The starting design was a 119-residue nanobody set against the chemotaxis protein CheY from the Bacteroidota/Chlorobiota group, engaging it with all three CDRs and one face of the framework. All structures and binding effects described here were predicted by computation, and none is an experimental finding.

Target sequence: MKKKILIIDDDSDIIEALKLFLEAKGYEVKGETKPSKAIELFNSFKPDLAILDVMMDEPDEGFFIAQKIKKINPSCPLIIYSSISKALGYDFAKSEVIVAEDFVDKPADPNVLLDLLNKYLGGSNYD

Starting nanobody: EVQLVESGGGLVKPGGSLRLSCAASGFTFSRSMMFWFRQAPGKEREFVSAIGSSGFTLYADSVKGRFTISRDNAKNSLYLQMNSLRAEDTAVYYCVTVLREGGDNIAYWGQGTLVTVSS

The two are predicted to dock like this:
């Protein structure tokens, strides 16, 4: 079965670009731009991995979503894809403040995200 | 124009308390995420605490249980209550926000307020 990826980011262009890229690699992908709907979609879609931007228009909701996802399903790998570390000049990747498996600074080559998906999910769903 | 002005720093003995304030202007404070960072002499800046528009809070492990972040949106003010202070809390404390401007996230830093914890 195809592995399911949830992308939470208020930039619909980011979601669409990542969705097209990852679907071409054999993943089933859903995106949500509204933080208020992210947890509902997480519960109904039951993704195998989530990609989350914590710097949304309501940025505290991104940190809240990260904690909620880990409470709902601690086994679901969470990748933070965000510009927050670059904007602040502080490396959140090693911080225990944000509970996530990996942290990628925006912008990144989509292959960086694909490599992490392979790391946590054991490779492509196609082939 | 974004302005962040910290106050309330000073000299305090170990075990003591201080309350830091940050007066904010030039942006919609009530819809922003606010941060406290600190920088000890000879060290890099480090995260202390954050508070979101909904009241959601984050704390570095080193301050959890001793520091309390809060905000007053009617006064455009951010606060940090620091209790059980230790020598390692000695640092310049900065009020910080990150605002989205033209597709970029831009950090704004106050000038800082010095906290010295010494016997």
């Amino acid at each position: 079965m195809k592995k399911k990826i949830l992308i939470i980011d208020d930039d619909s262009d980011i979601i669409e670009a990542l969705k097209l890229f990852l679907e071409a690699k054999g993943y089933e992908v859903k995106g949500e731009t509204k933080p208020s709907k992210a947890i509902e979609l997480f519960n109904s879609f039951k993704p195998d991995l989530a990609i989350l931007d914590v710097m949304m228009d309501e940025p505290d909701e991104g940190f809240f979503i990260a904690q909620k996802i880990k409470k709902i399903n601690p086994s679901c790998p969470l990748i933070i894809y965000s510009s927050i570390s670059k904007a602040l000049g502080y490396d959140f990747a090693k911080s225990e403040v944000i509970v996530a498996e990996d942290f990628v600074d925006k912008p990144a080559d989509p292959n960086v995200l694909l490599d992490l998906l392979n790391k946590y999910l054991g490779g492509s769903n196609y082939d | 124009e974004v302005q962040l002005v910290e106050s309330g720093g000073g000299l305090v003995k170990p075990g003591g308390s201080l309350r830091l304030s940050c007066a904010a202007s030039g942006f919609t404070f009530s819809r922003s995420m606010m941060f406290w960072f600190r920088q000890a002499p000879g060290k890099e800046r480090e995260f202390v605490s954050a508070i979101g528009s909904s009241g959601f809070t984050l704390y570095a492990d080193s301050v959890k249980g001793r520091f309390t972040i809060s905000r007053d949106n009617a006064k455009n003010s951010l606060y940090l209550q620091m209790n059980s202070l230790r020598a390692e809390d000695t640092a310049v404390y900065y009020c910080v926000t990150v605002l989205r401007e033209g597709g970029d996230n831009i950090a704004y830093w106050g000038q800082g307020t010095l906290v010295t914890v010494s016997s």

With each chain numbered sequentially, the binder's F35, F37, V98, A107 and W109 surrounded target L88, while its F47 lay against target Y90, F92 and V97. Binder M33, F56 and L58 covered the helix bearing target F63. On the polar side, binder S53 and S54 hydrogen-bonded to target D60, and binder R100 paired with target D10 and D57.

The first mutant changed L to Y at position 58, in CDR2, where leucine rested on target F63 and V97. The modelled interface was plausibly as stable as before, so the starting design remained the parent. Tyrosine kept both contacts, reached target Q67 and hydrogen-bonded to the F64 backbone, but binder F56 came off target F63, perhaps cancelling the gain.

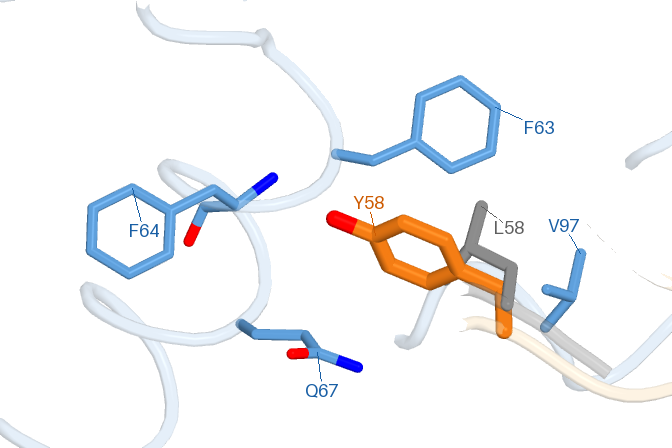
L to Y at position 58, with the old side chain gray, the new one orange and target F63, F64, Q67 and V97 blue. The close-ups each come from a single predicted structure, whose polar contacts are dashed; a bond that most other predictions lack is treated as absent in the text.

Next came S to H at position 54, a CDR2 serine whose backbone hydrogen-bonded to target D60. The resulting nanobody was predicted to bind about as tightly as the parent. Histidine gave up that bond and leaned on target E61, apparently an even trade.

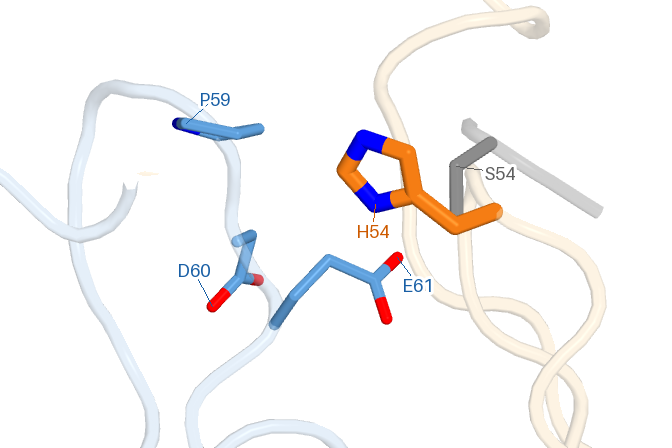
S to H at position 54, with target P59, D60 and E61.

The substitution of S to R at position 53 removed a serine that held target D60 through both backbone and side chain. It was computed to be neutral for binding. Arginine lay along target E58 and D60 without forming a salt bridge, and general attraction to this acidic loop may have offset the lost hydrogen bonds.

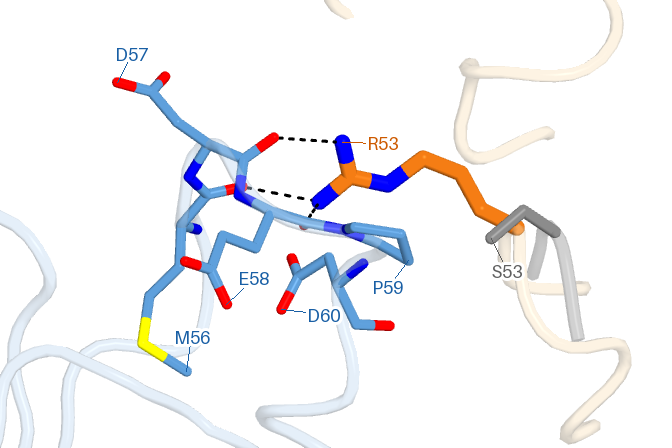
S to R at position 53, with the target stretch from M56 to D60.

With L to I at position 58, the residue replaced was again the leucine on target F63 and V97. The predicted effect, judged against the parent, was neutral. Isoleucine touched the same partners, suggesting that this site accepted hydrophobic side chains of different shapes.

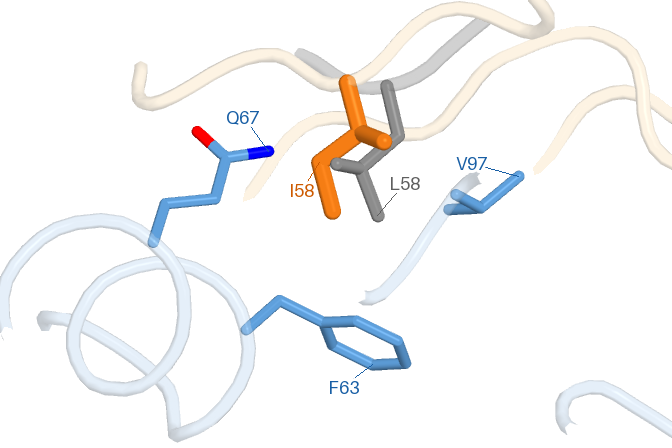
L to I at position 58, with target F63, Q67 and V97.

Changing G to N at position 52 added a side chain where a CDR2 glycine had only grazed target D60. The target was expected to find this an essentially unchanged partner, and glycine stayed. Asparagine came near target D60, E61 and F64, probably too loosely to matter.

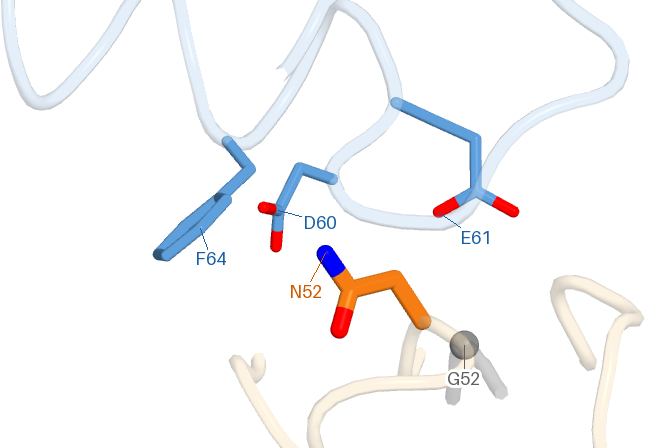
G to N at position 52, with target D60, E61 and F64.

The mutant with Y to V at position 59 shortened a CDR2 residue in marginal contact with target V97. The prediction classed it as affinity-neutral. Valine was just as peripheral, so there was presumably little to gain or lose.

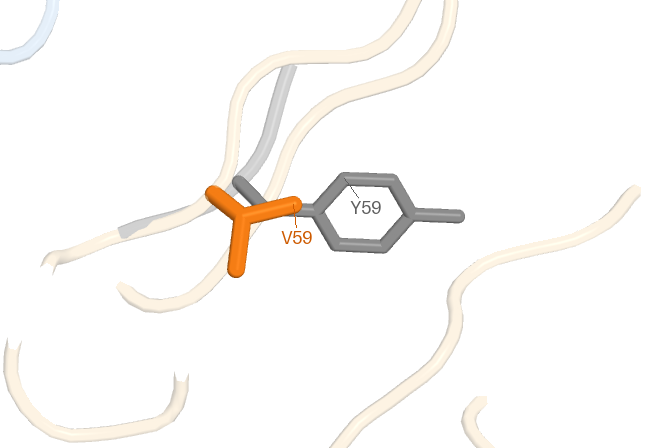
Y to V at position 59, with no target residue near enough to show.

The change of F to R at position 56 replaced a CDR2 ring lying on target F63, F64 and Q67. The modelled interface was plausibly more stable, and this mutant became the parent. Arginine stayed on target F64 and formed a salt bridge with E61, while binder F35 and L58 picked up target F63 and F64, respectively. The charge pair and the repacking likely outweighed any repulsion from nearby target K68.

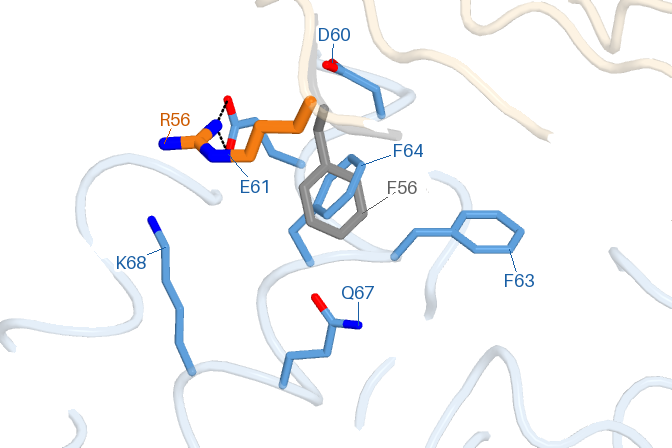
F to R at position 56, with target E61, F63, F64, Q67 and K68.

In this parent, R to K at position 100 altered a CDR3 arginine that paired with target D10 and hydrogen-bonded to the M55 backbone. The mutant was predicted to be about as tight a binder, and arginine was retained. Lysine kept only the salt bridge, which suggested that charge mattered more than the backbone bond.

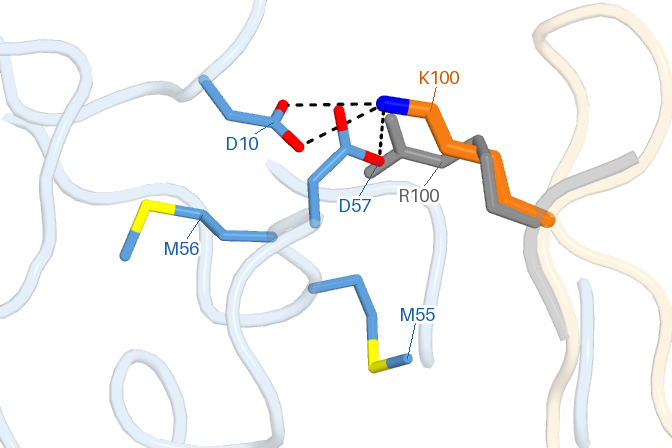
R to K at position 100, with target D10, M55, M56 and D57.

Substituting A to V at position 107 enlarged a CDR3 residue that sat against target L88. This was computed to be strongly unfavorable for binding. Valine touched target A87 as well, and binder R100 reached target D57, but binder W109 left target L88 and binder R56 lost its bridge to target E61. The added bulk probably shifted the way the nanobody sat.

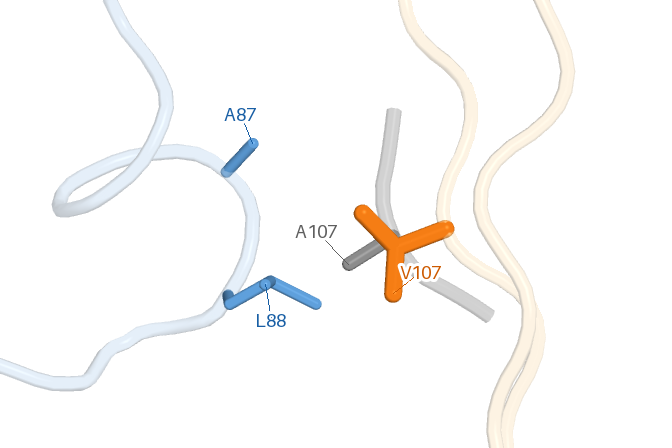
A to V at position 107, with target A87 and L88.

Then A to F at position 107 put a ring in place of the same methyl group on target L88. The predicted effect was a large reduction in binding. Phenylalanine spread over target M55, A87 and L88, yet binder F35 lost target L88, and binder S54 and R56 lost polar bonds to target D60 and E61. More local contact seemed to come at the expense of the overall fit.

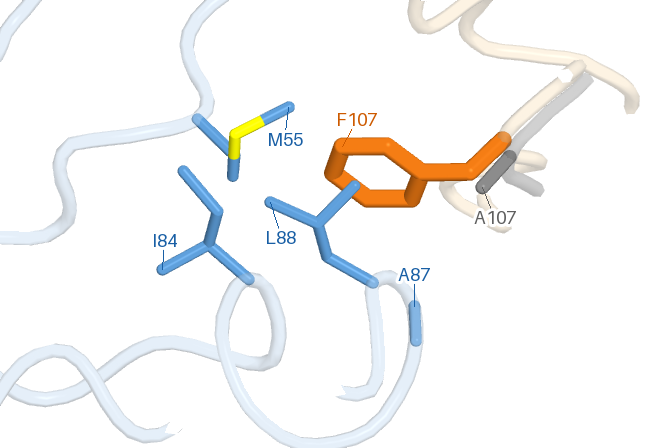
A to F at position 107, with target M55, I84, A87 and L88.

In CDR2, S to V at position 54 replaced a serine now bonded to target D60 by both backbone and hydroxyl. So engineered, the nanobody was expected to be much the same partner for CheY. Valine hardly reached D60, so, as with histidine, the serine's bonds looked dispensable.

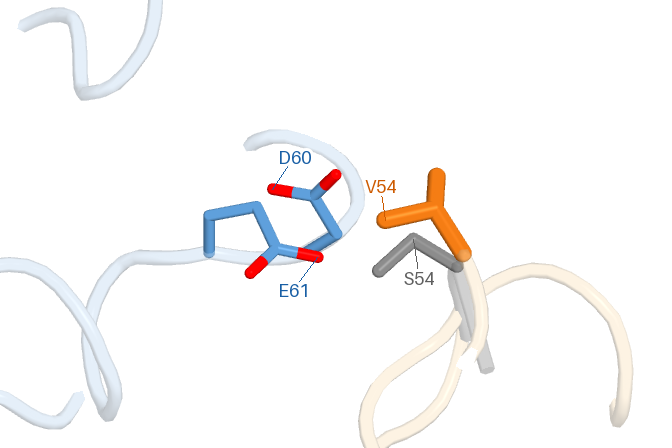
S to V at position 54, with target D60 and E61.

The mutant with A to I at position 107 placed a branched side chain where alanine met target L88. It was classed as sharply affinity-reducing in the prediction. No reliable bound arrangement emerged, so its contacts could not be read, but together with valine and phenylalanine it suggested little room beyond alanine.

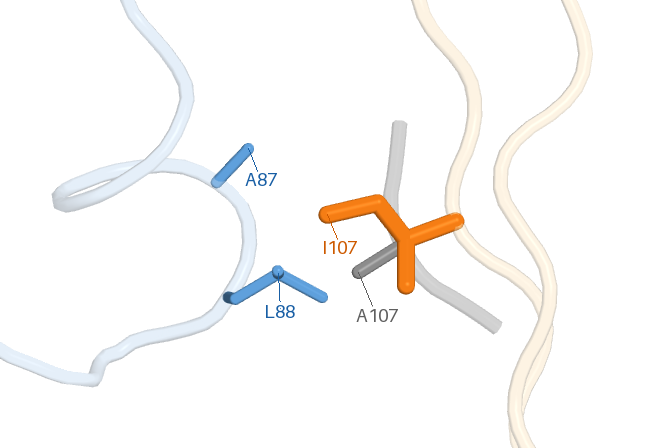
A to I at position 107, with target A87 and L88.

In CDR1, M to I at position 33 exchanged a methionine that touched target D60 and F63. The computed interface was plausibly as stable as the parent's, and methionine stayed. Isoleucine kept only F63, perhaps the more useful contact.

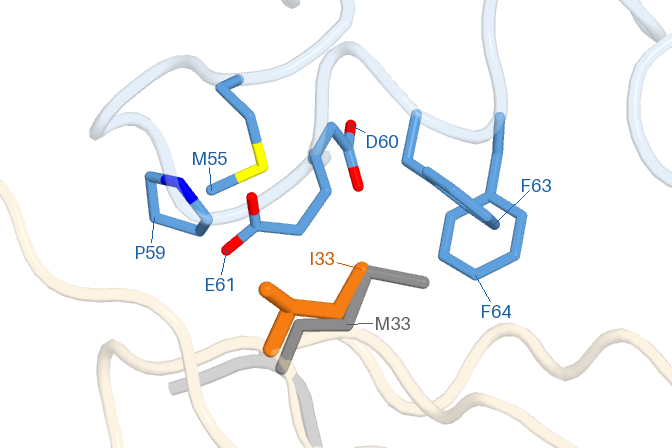
M to I at position 33, with target residues including M55, D60, F63 and F64.

The substitution of G to N at position 52 was then made in the R56 parent, where glycine skimmed target D60 and F64. The result was predicted to be a tighter binder and became the parent. Asparagine nestled against both residues and hydrogen-bonded to the D60 backbone and to target E61, while binder S54 traded its backbone bond with D60 for a bond to E61. Since the same substitution had been neutral alongside F56, arginine at 56 probably made room for it or positioned target E61 to receive it.

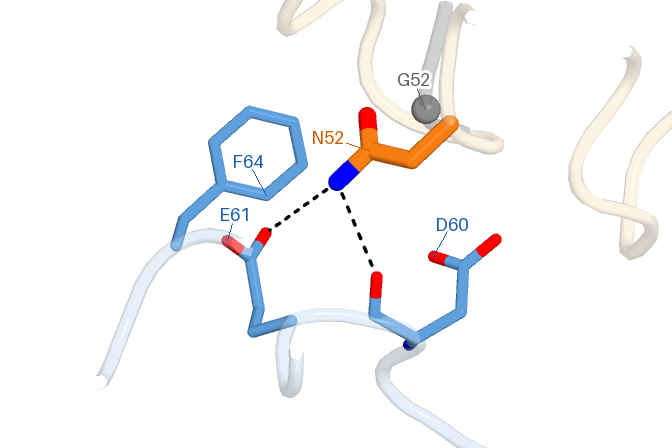
G to N at position 52, with target D60, E61 and F64.

In CDR3, N to D at position 105 altered a residue that lay on target M55 and hydrogen-bonded to S83. It was computed to be favorable for binding and was carried forward. Aspartate kept the hydrogen bond and settled against S83, leaving M55. A carboxylate may have been the stronger acceptor, though the contacts alone did not explain the gain.

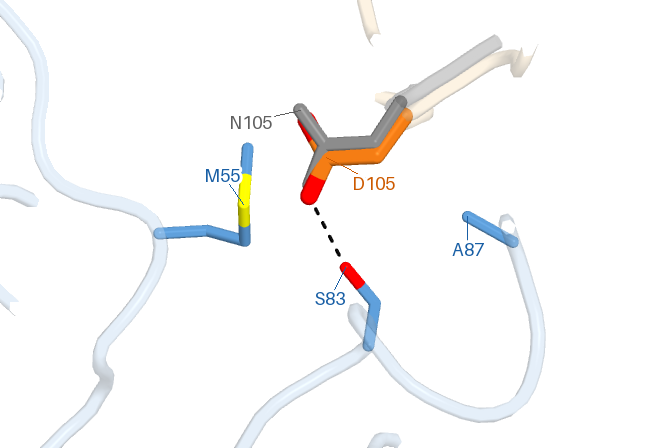
N to D at position 105, with target M55, S83 and A87.

With R to L at position 100, a hydrocarbon replaced the arginine that now bridged to target D10 and D57 and bonded to the M55 backbone. Judged against the parent, predicted binding was reduced. Leucine merely brushed D57. Given that lysine had been tolerated, the missing positive charge was the likely cause.

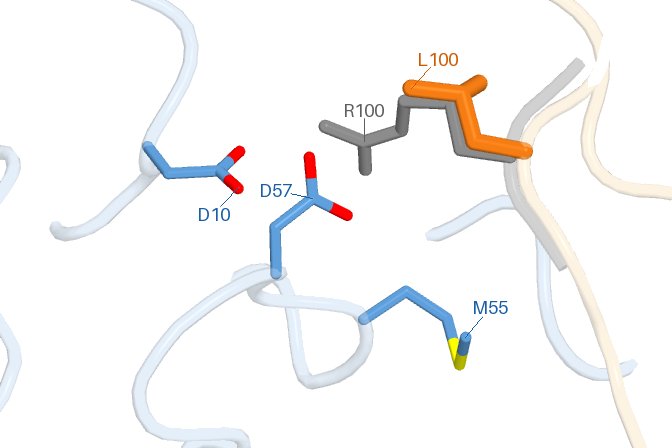
R to L at position 100, with target D10, M55 and D57.

Changing M to R at position 33 replaced a residue that rested on target F63 and bonded through its backbone to target D60. CheY was expected to find this a looser partner. Arginine left both, lying on target M55, bonding to the M56 backbone and pairing with D57, which lost its bridge to binder R100. It apparently sacrificed hydrophobic contact to compete for an acid that already had a partner.

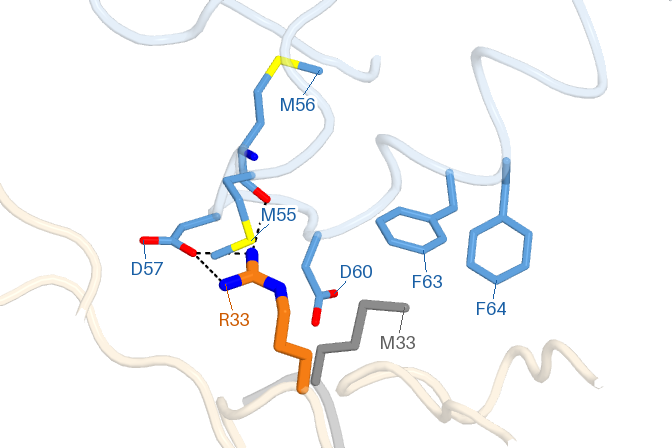
M to R at position 33, with target M55, M56, D57, D60 and F63.

The mutant with D to L at position 105 removed the aspartate that sat against target S83 and hydrogen-bonded to it. Its predicted class was affinity-reducing. Leucine touched target M55 and S83, and binder V98 reached target I84, but this packing seemingly could not replace the bond that both asparagine and aspartate had made.

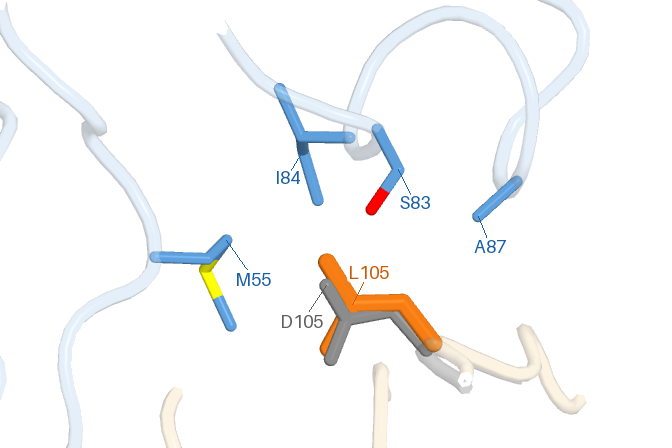
D to L at position 105, with target M55, S83, I84 and A87.

The best design overall combined G to N at position 52, F to R at position 56 and N to D at position 105. It was predicted to bind far better than the starting design, with a confidently modelled interface.

Final nanobody: EVQLVESGGGLVKPGGSLRLSCAASGFTFSRSMMFWFRQAPGKEREFVSAINSSGRTLYADSVKGRFTISRDNAKNSLYLQMNSLRAEDTAVYYCVTVLREGGDDIAYWGQGTLVTVSS

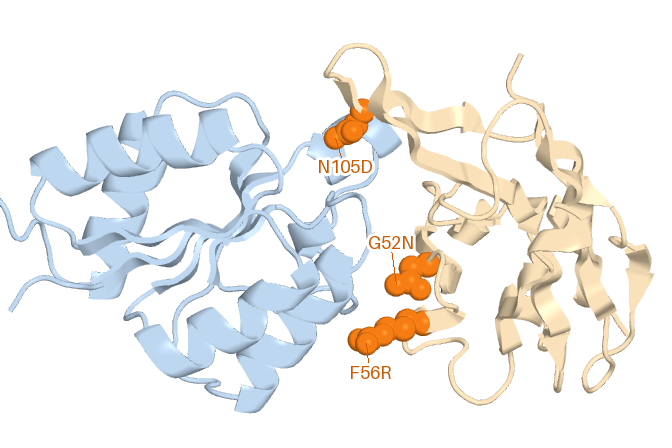
The final complex, with the target pale blue, the binder pale orange and the side chains that differ from the start as orange spheres.

Against this target, the predictions favored a close-fitting hydrophobic face bordered by well-placed polar groups. Binder F35, F37, F47, V98 and W109, none of them varied, covered the target surface around L88 and Y90, and position 107 needed to stay as small as alanine. Hydrophobic side chains at binder 33 and 58 suited target F63, with some freedom of shape. The target's acidic residues were best met by binder N52 together with R56, around D60 and E61, and by a positive charge at binder 100 facing D10. Target S83 preferred a hydrogen-bond acceptor at binder 105, aspartate being the best tried, while binder 53, 54 and 59 tolerated the changes made. The predictions argued against bulk at 107, leucine in place of the charges at 100 or 105, and an arginine at 33 competing with its own neighbor R100.